The target was a putative pterin-4-alpha-carbinolamine dehydratase from Comamonadaceae: MHKLEGAALQTQLDRLPRWHFNPERHAVERRLVFSDFNAAFGFMSRVALAAEQRNHHPEWANVYNRVEIAFTTHEAGGLSLRDIEFALWVDGVASHMGA

The starting design was a 90-residue minibinder: GRSRRTILIEIGANGVALYARPDDDPDAPPSRYAVAEAGEVPLSEEDRRRLRASWADLALDALREQGIERVERRVEDGVIVELTGRLEVR

The site lay mainly along a helical face of the target. Phe37 and Phe41 formed an aromatic patch beside Asn38, and Ala48 and Leu49 continued the nonpolar surface, bordered by Arg46, Glu52 and Gln53. The binder covered this face with a helix and several strands, and its third strand reached the target's His57 and Trp60. All structures and binding effects described here were computed, and none was measured. Each design was made from the current lead, initially the starting sequence, and mutation names always refer to the binder.

In the binder's helix, p.Trp55Leu was predicted to diminish binding. The tryptophan had rested against target Phe37 and Phe41 and formed a hydrogen bond with Asn38. Leucine kept the nonpolar contacts, but its side chain has no hydrogen-bond donor, and the lost bond probably contributed to the setback. The starting design remained the current lead.

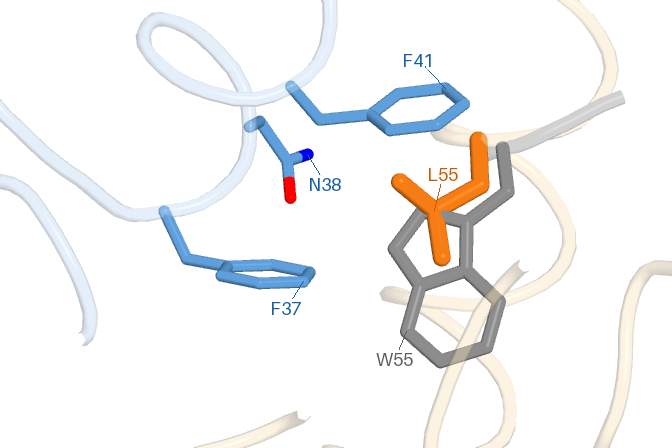
The p.Trp55Leu mutation, with the old side chain in gray, the new one in orange and target Phe37, Asn38 and Phe41 in blue. Throughout, dashed lines are the polar contacts of just the one model drawn; the text counts only contacts that most of the models share.

The pair p.Ile7Pro + p.Glu65Pro was predicted to diminish binding sharply and was discarded. Ile7, in the binder's first strand, had touched target Leu49, while Glu65, in its helix, had formed a salt bridge with target Arg46. The variant could not be placed reliably on the target. Proline lacks the backbone NH that strands and helices use for hydrogen bonding, so either mutation might have damaged the fold.

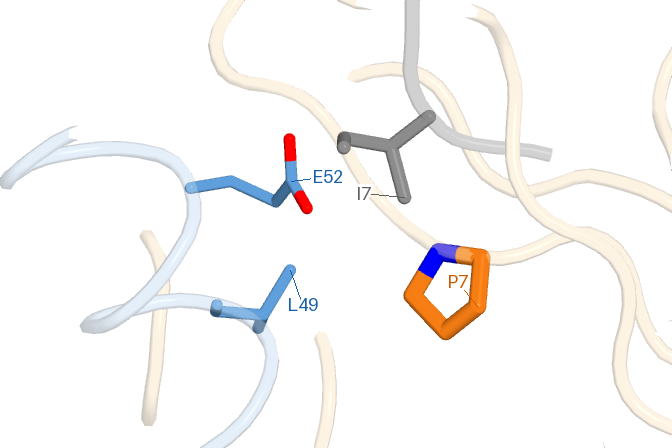
The p.Ile7Pro mutation near target Leu49 and Glu52, with the variant laid onto the earlier design's pose.

A boost in binding was predicted for p.Ala38Pro, in the loop after the binder's third strand. Alanine had made no lasting contact, and proline only grazed target Tyr64. Elsewhere, binder Ala59 gained a contact with target Phe41 as binder Trp55 lost its own. Because proline restricts the backbone, it may have helped by shaping the loop and adjusting how the binder sat. This design became the current lead.

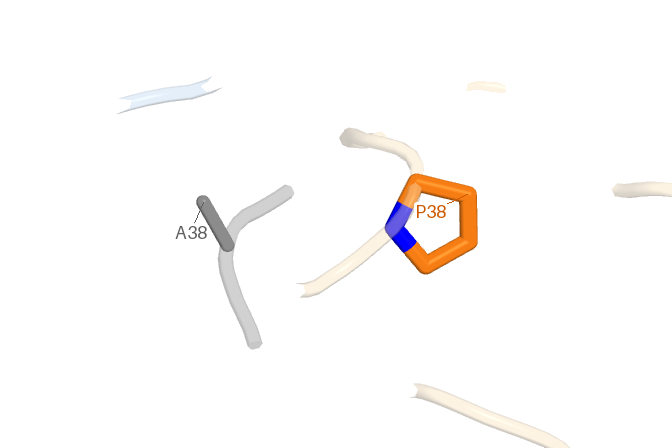
The p.Ala38Pro mutation, with the old binder laid onto the new pose and no target residue close enough to draw.

Together, p.Trp55Glu + p.Ala62His were predicted to diminish binding greatly, and neither was kept. In the binder's helix, Trp55 had engaged target Phe37 and Asn38, and Ala62 had sat against target Ser45 and Arg46. No dependable binding arrangement emerged for the variant. A charge beside the aromatic patch and a bulky ring in place of a methyl group were both plausible causes, but their effects could not be separated.

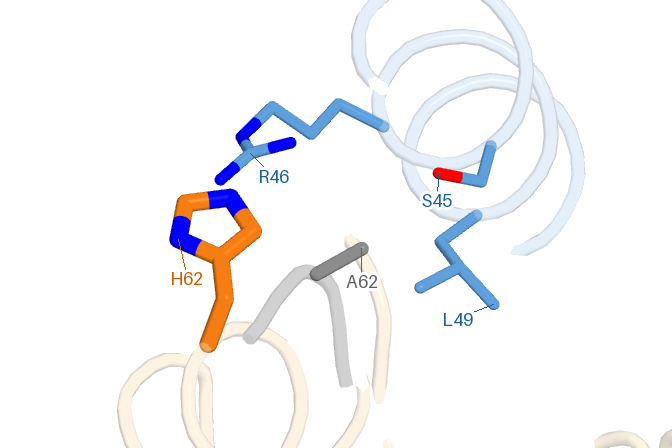
The p.Ala62His mutation near target Ser45, Arg46 and Leu49, with the variant laid onto the earlier design's pose.

Farther along the helix, p.Gln66Phe was predicted to boost binding. Glutamine had touched target Leu49 and made a backbone-mediated hydrogen bond with Gln53. Phenylalanine gave up that bond but nestled among target Arg46, Leu49, Ala50, Gln53 and Trp89. Its ring probably buried more nonpolar surface, which even arginine and glutamine offer along their carbon stems. Binder Ala62 lost contact with target Ser45, and the mutation was carried forward.

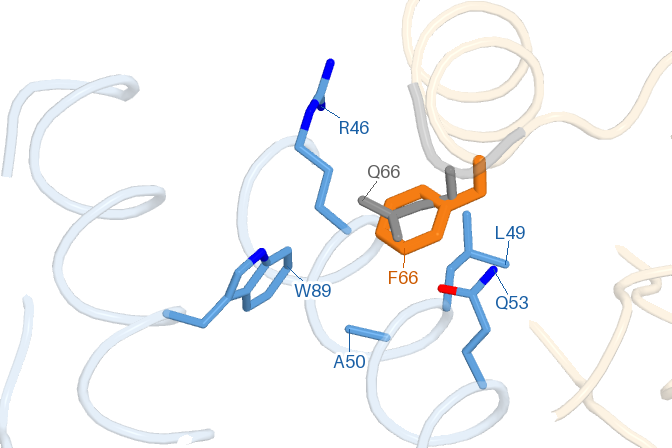
The p.Gln66Phe mutation among target Arg46, Leu49, Ala50, Gln53 and Trp89.

The loop mutation p.Glu37His left predicted binding about the same. Histidine leaned on target Phe37, which glutamate had only brushed, while binder Leu18 lost contact with target Ser45. Closer contact with the aromatic patch apparently brought no net benefit, and the current lead stood.

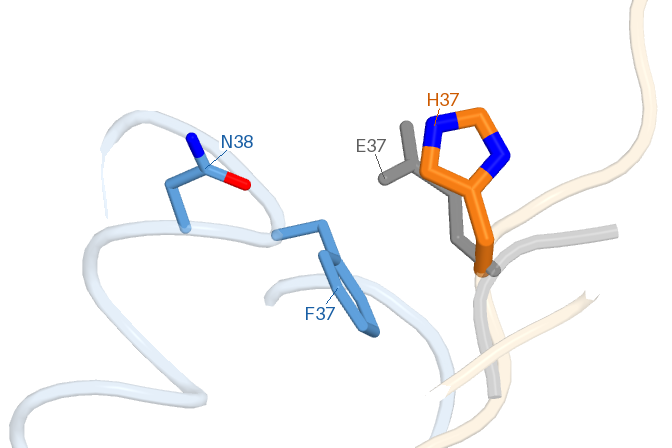
The p.Glu37His mutation beside target Phe37 and Asn38.

In the binder's second strand, p.Leu18Lys was predicted to diminish binding severely. Leucine had lain against target Ser45, Ala48 and Leu49, whereas lysine found no stable partner. Binder Tyr33 also lost its hydrogen bond to target Glu52, and new contacts from binder Ile7 and Trp55 did not compensate. This largely nonpolar surface probably could not repay the cost of stripping water from a charged amine. Leucine stayed.

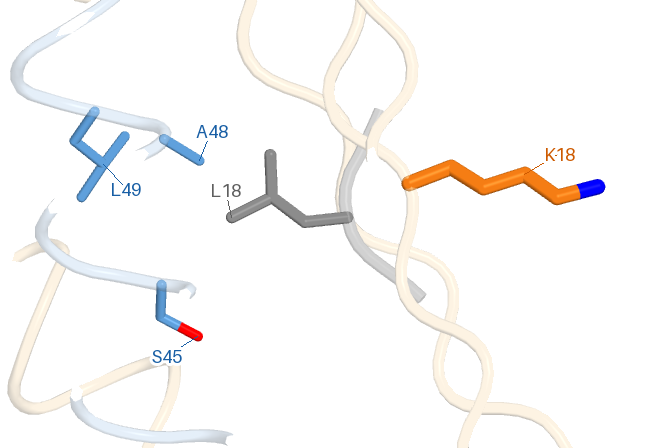
The p.Leu18Lys mutation with target Ser45, Ala48 and Leu49.

Predicted binding was essentially unchanged by p.Glu37Arg, which was set aside. Like glutamate, arginine skimmed target Phe37, and it also reached Asn62 and Tyr64, presumably too lightly to matter. Binder Leu18 again lost touch with target Ser45.

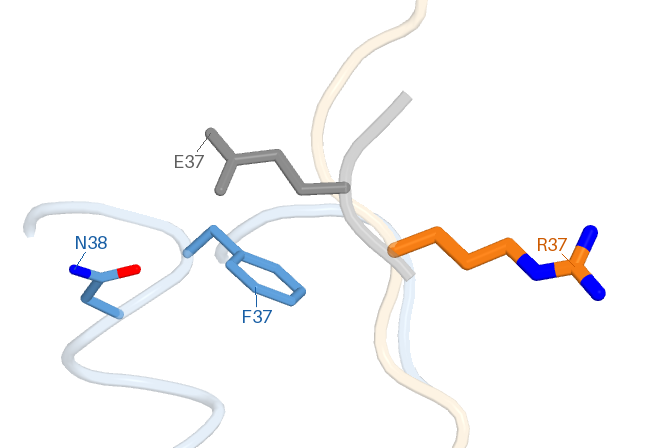
The p.Glu37Arg mutation beside target Phe37 and Asn38.

The helix mutation p.Ala62Leu was predicted to diminish binding sharply. Alanine had touched target Arg46, and leucine added Ser45 and Leu49, while binder Leu58 gained target Gly42. However, binder Phe66 lost contact with target Trp89. The larger side chain may have wedged the helix out of its preferred position, an explanation that would also fit the earlier design containing histidine here. Alanine was retained.

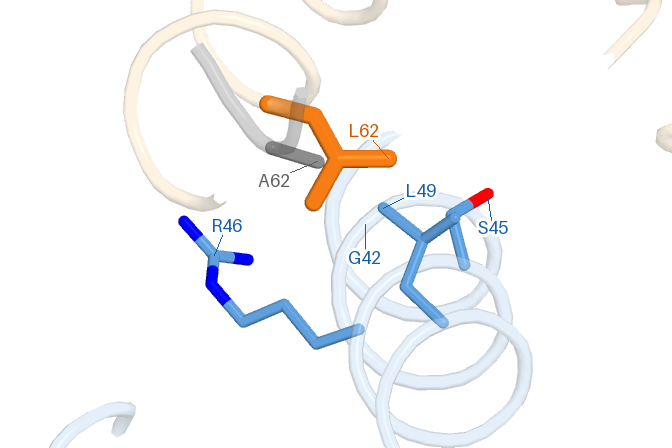
The p.Ala62Leu mutation with target Gly42, Ser45, Arg46 and Leu49.

The pair p.Tyr33Val + p.Asp61Glu was predicted to boost binding, and both mutations entered the current lead. In the third strand, tyrosine had touched target Ala48 and Trp60 and hydrogen-bonded to Glu52. Valine sat against target Ala48 and Glu52 and made a backbone hydrogen bond with Trp60. Nearby, binder Ala34 met target Trp60, and binder Glu37 gained backbone hydrogen bonds with target Asn62 and Tyr64. A smaller residue well suited to strands may have let this edge of the binder approach the target's strand.

In the helix, the longer Glu61 formed a salt bridge with target Arg46, which aspartate had scarcely reached. Binder Arg5, Leu18 and Ala62 lost their links to target Asn55, Ser45 and Arg46, respectively. This design alone could not show which mutation deserved the credit.

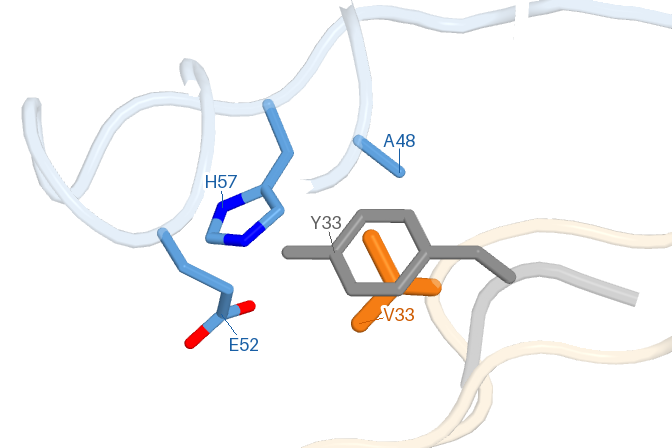
The p.Tyr33Val mutation near target Ala48, Glu52 and His57, with the old binder laid onto the new pose.

Back in the loop, p.Glu37Lys was predicted to boost binding and was carried forward. Lysine kept the same backbone hydrogen bonds with target Asn62 and Tyr64, so the contacts did not explain the gain. Nor was positive charge an established cause, since arginine had made no difference here, although that was before these backbone bonds formed.

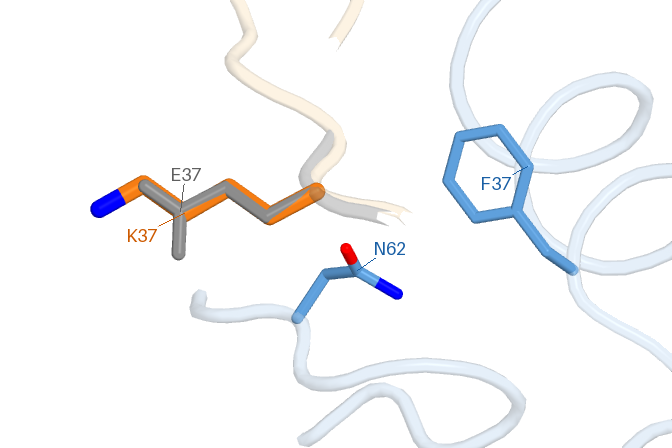
The p.Glu37Lys mutation beside target Phe37 and Asn62.

The reversion p.Glu61Asp had no appreciable effect on predicted binding, so glutamate stayed. In the current lead, binder Glu61 only grazed target Arg46, and aspartate did likewise. The earlier salt bridge therefore seemed neither persistent nor important.

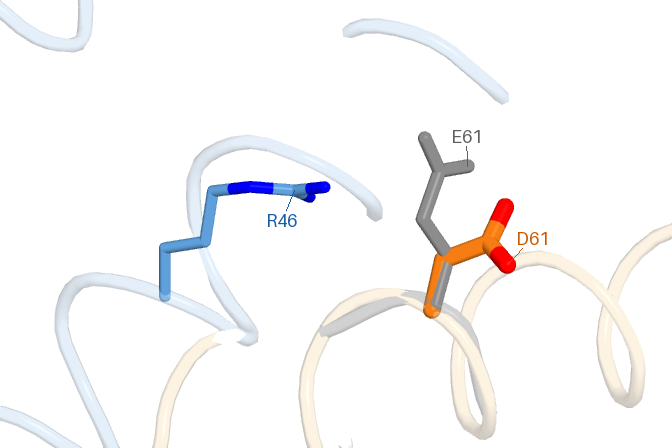
The p.Glu61Asp mutation next to target Arg46.

The reversion p.Val33Tyr was predicted to diminish binding. Tyrosine touched target Ala48, Glu52, His57 and Trp60 and hydrogen-bonded to Glu52 and His57. Yet valine's backbone bond with target Trp60 disappeared, along with binder Ala34's contact there and binder Lys37's backbone bonds with target Asn62 and Tyr64. The large ring apparently held the strand edge away at a cost greater than its own contacts repaid. This pointed to valine, which was kept, as the useful half of the earlier pair.

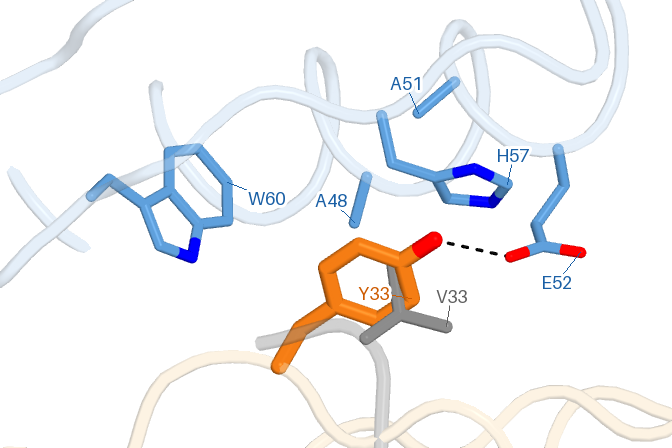
The p.Val33Tyr mutation with target Ala48, Ala51, Glu52, His57 and Trp60.

With p.Pro38Thr, predicted binding held about level. Proline by now rested against target Phe37, and threonine did the same. Any loop stiffening from proline seemed dispensable at this stage, perhaps because the neighboring backbone bonds held the loop in place. The current lead was unchanged.

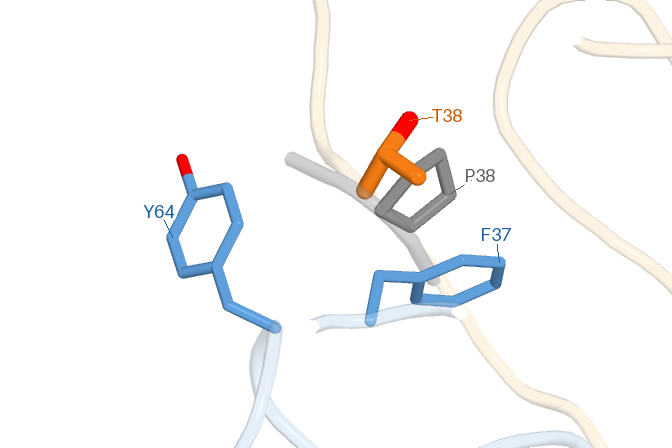
The p.Pro38Thr mutation near target Phe37 and Tyr64.

In the second strand, p.Val16Leu made little difference to predicted binding and was not adopted. Leucine preserved valine's contact with target Phe41 and extended to Phe37. There appeared to be room for a slightly larger nonpolar side chain, but no reward for it.

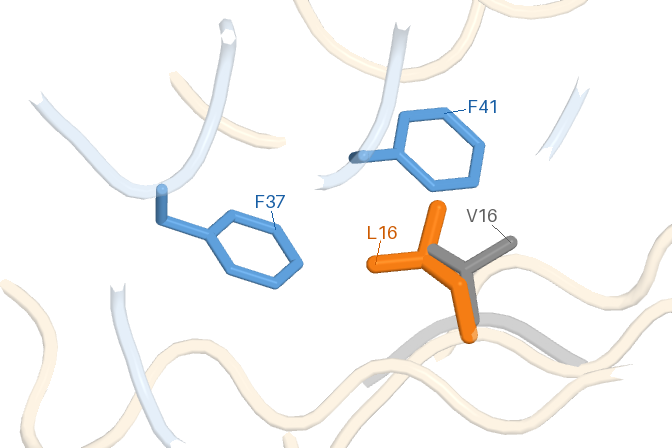
The p.Val16Leu mutation beside target Phe37 and Phe41.

Diminished binding was predicted for p.Phe66Tyr, in the helix. Tyrosine retained the contacts with target Arg46, Leu49, Ala50 and Gln53 and added a hydrogen bond to the Arg46 backbone, but it lost Trp89. Accommodating the polar hydroxyl probably shifted the ring from its best nonpolar fit. Phenylalanine stayed.

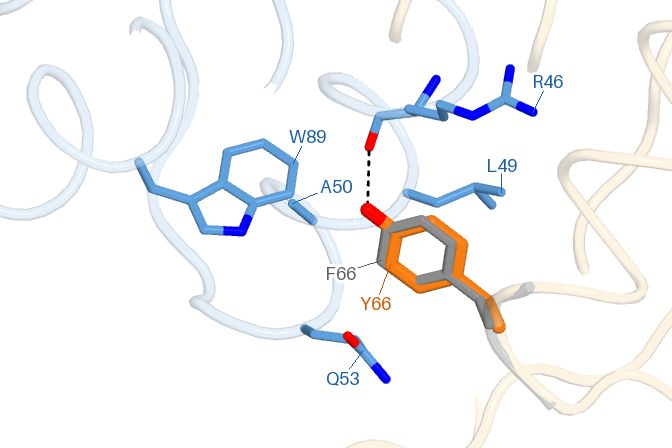
The p.Phe66Tyr mutation among target Arg46, Leu49, Ala50, Gln53 and Trp89.

In the third strand, p.Ala36His was predicted to diminish binding greatly and was discarded. Alanine had fitted against target Phe37 and Phe41, whereas histidine merely brushed Phe37. Binder Val33 also lost its contacts with target Ala48 and Glu52 and its backbone bond with Trp60. A ring in a space suited to a methyl group had probably pried the strand away.

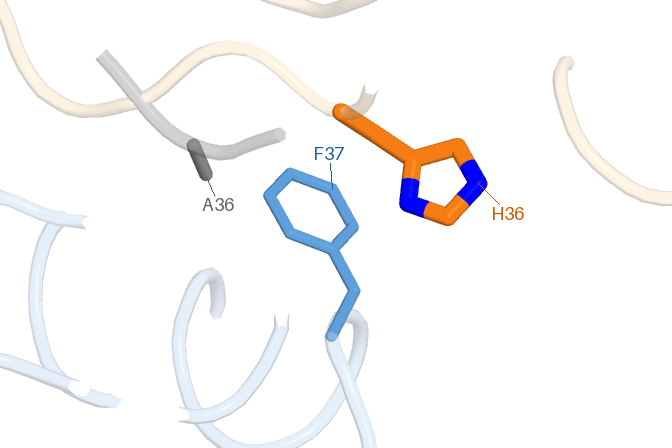
The p.Ala36His mutation near target Phe37, with the old binder laid onto the new pose.

The helix mutation p.Ser54Arg left predicted binding much as it was. Serine had hydrogen-bonded to target Asn38, while arginine made only glancing contact with it, suggesting that this bond contributed little. Serine remained.

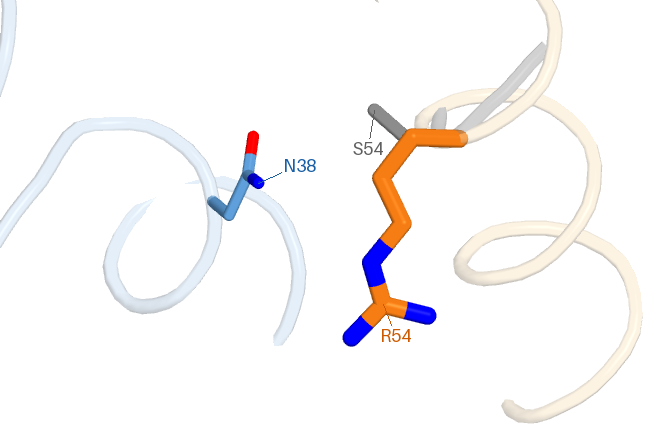
The p.Ser54Arg mutation next to target Asn38.

The best design overall carried p.Tyr33Val + p.Glu37Lys + p.Ala38Pro + p.Asp61Glu + p.Gln66Phe. Together these were predicted to boost binding greatly over the start, and the interface was modelled with confidence.

Its sequence was: GRSRRTILIEIGANGVALYARPDDDPDAPPSRVAVAKPGEVPLSEEDRRRLRASWADLALEALREFGIERVERRVEDGVIVELTGRLEVR

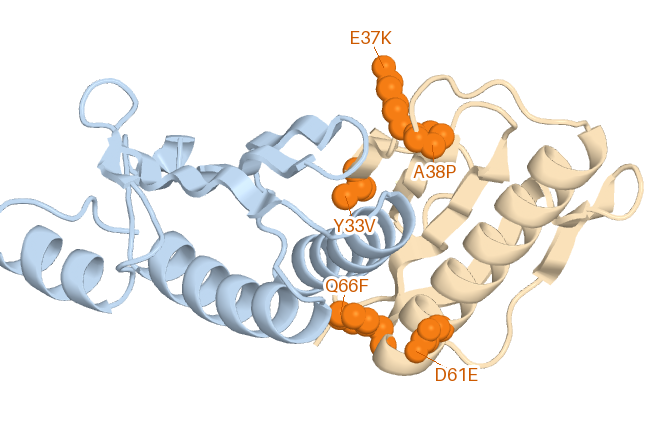
The whole final complex, with the target in pale blue, the binder in pale orange and the side chains that differ from the start as orange spheres.

The predictions favored a binder that covered the target's helical face with nonpolar side chains of well-matched size. Binder Phe66 suited the hollow reaching target Trp89, binder Leu18 suited target Ala48 and Leu49, and binder Trp55 offered both an aromatic surface for target Phe37 and a hydrogen bond for Asn38. Compact residues were preferred at binder positions 33, 36 and 62, with Val33 apparently allowing backbone hydrogen bonds to target Trp60, Asn62 and Tyr64. In the binder's loop, lysine was favored at 37, and proline or threonine served at 38, while positions 16, 54 and 61 elsewhere tolerated the alternatives tried.

The predictions argued against a charge at binder position 18, a hydroxyl on the ring at 66, loss of the tryptophan at 55 and, less certainly, proline within a strand or helix. They also disfavored bulk at binder positions 33, 36 and 62, even where the larger side chain touched more of the target.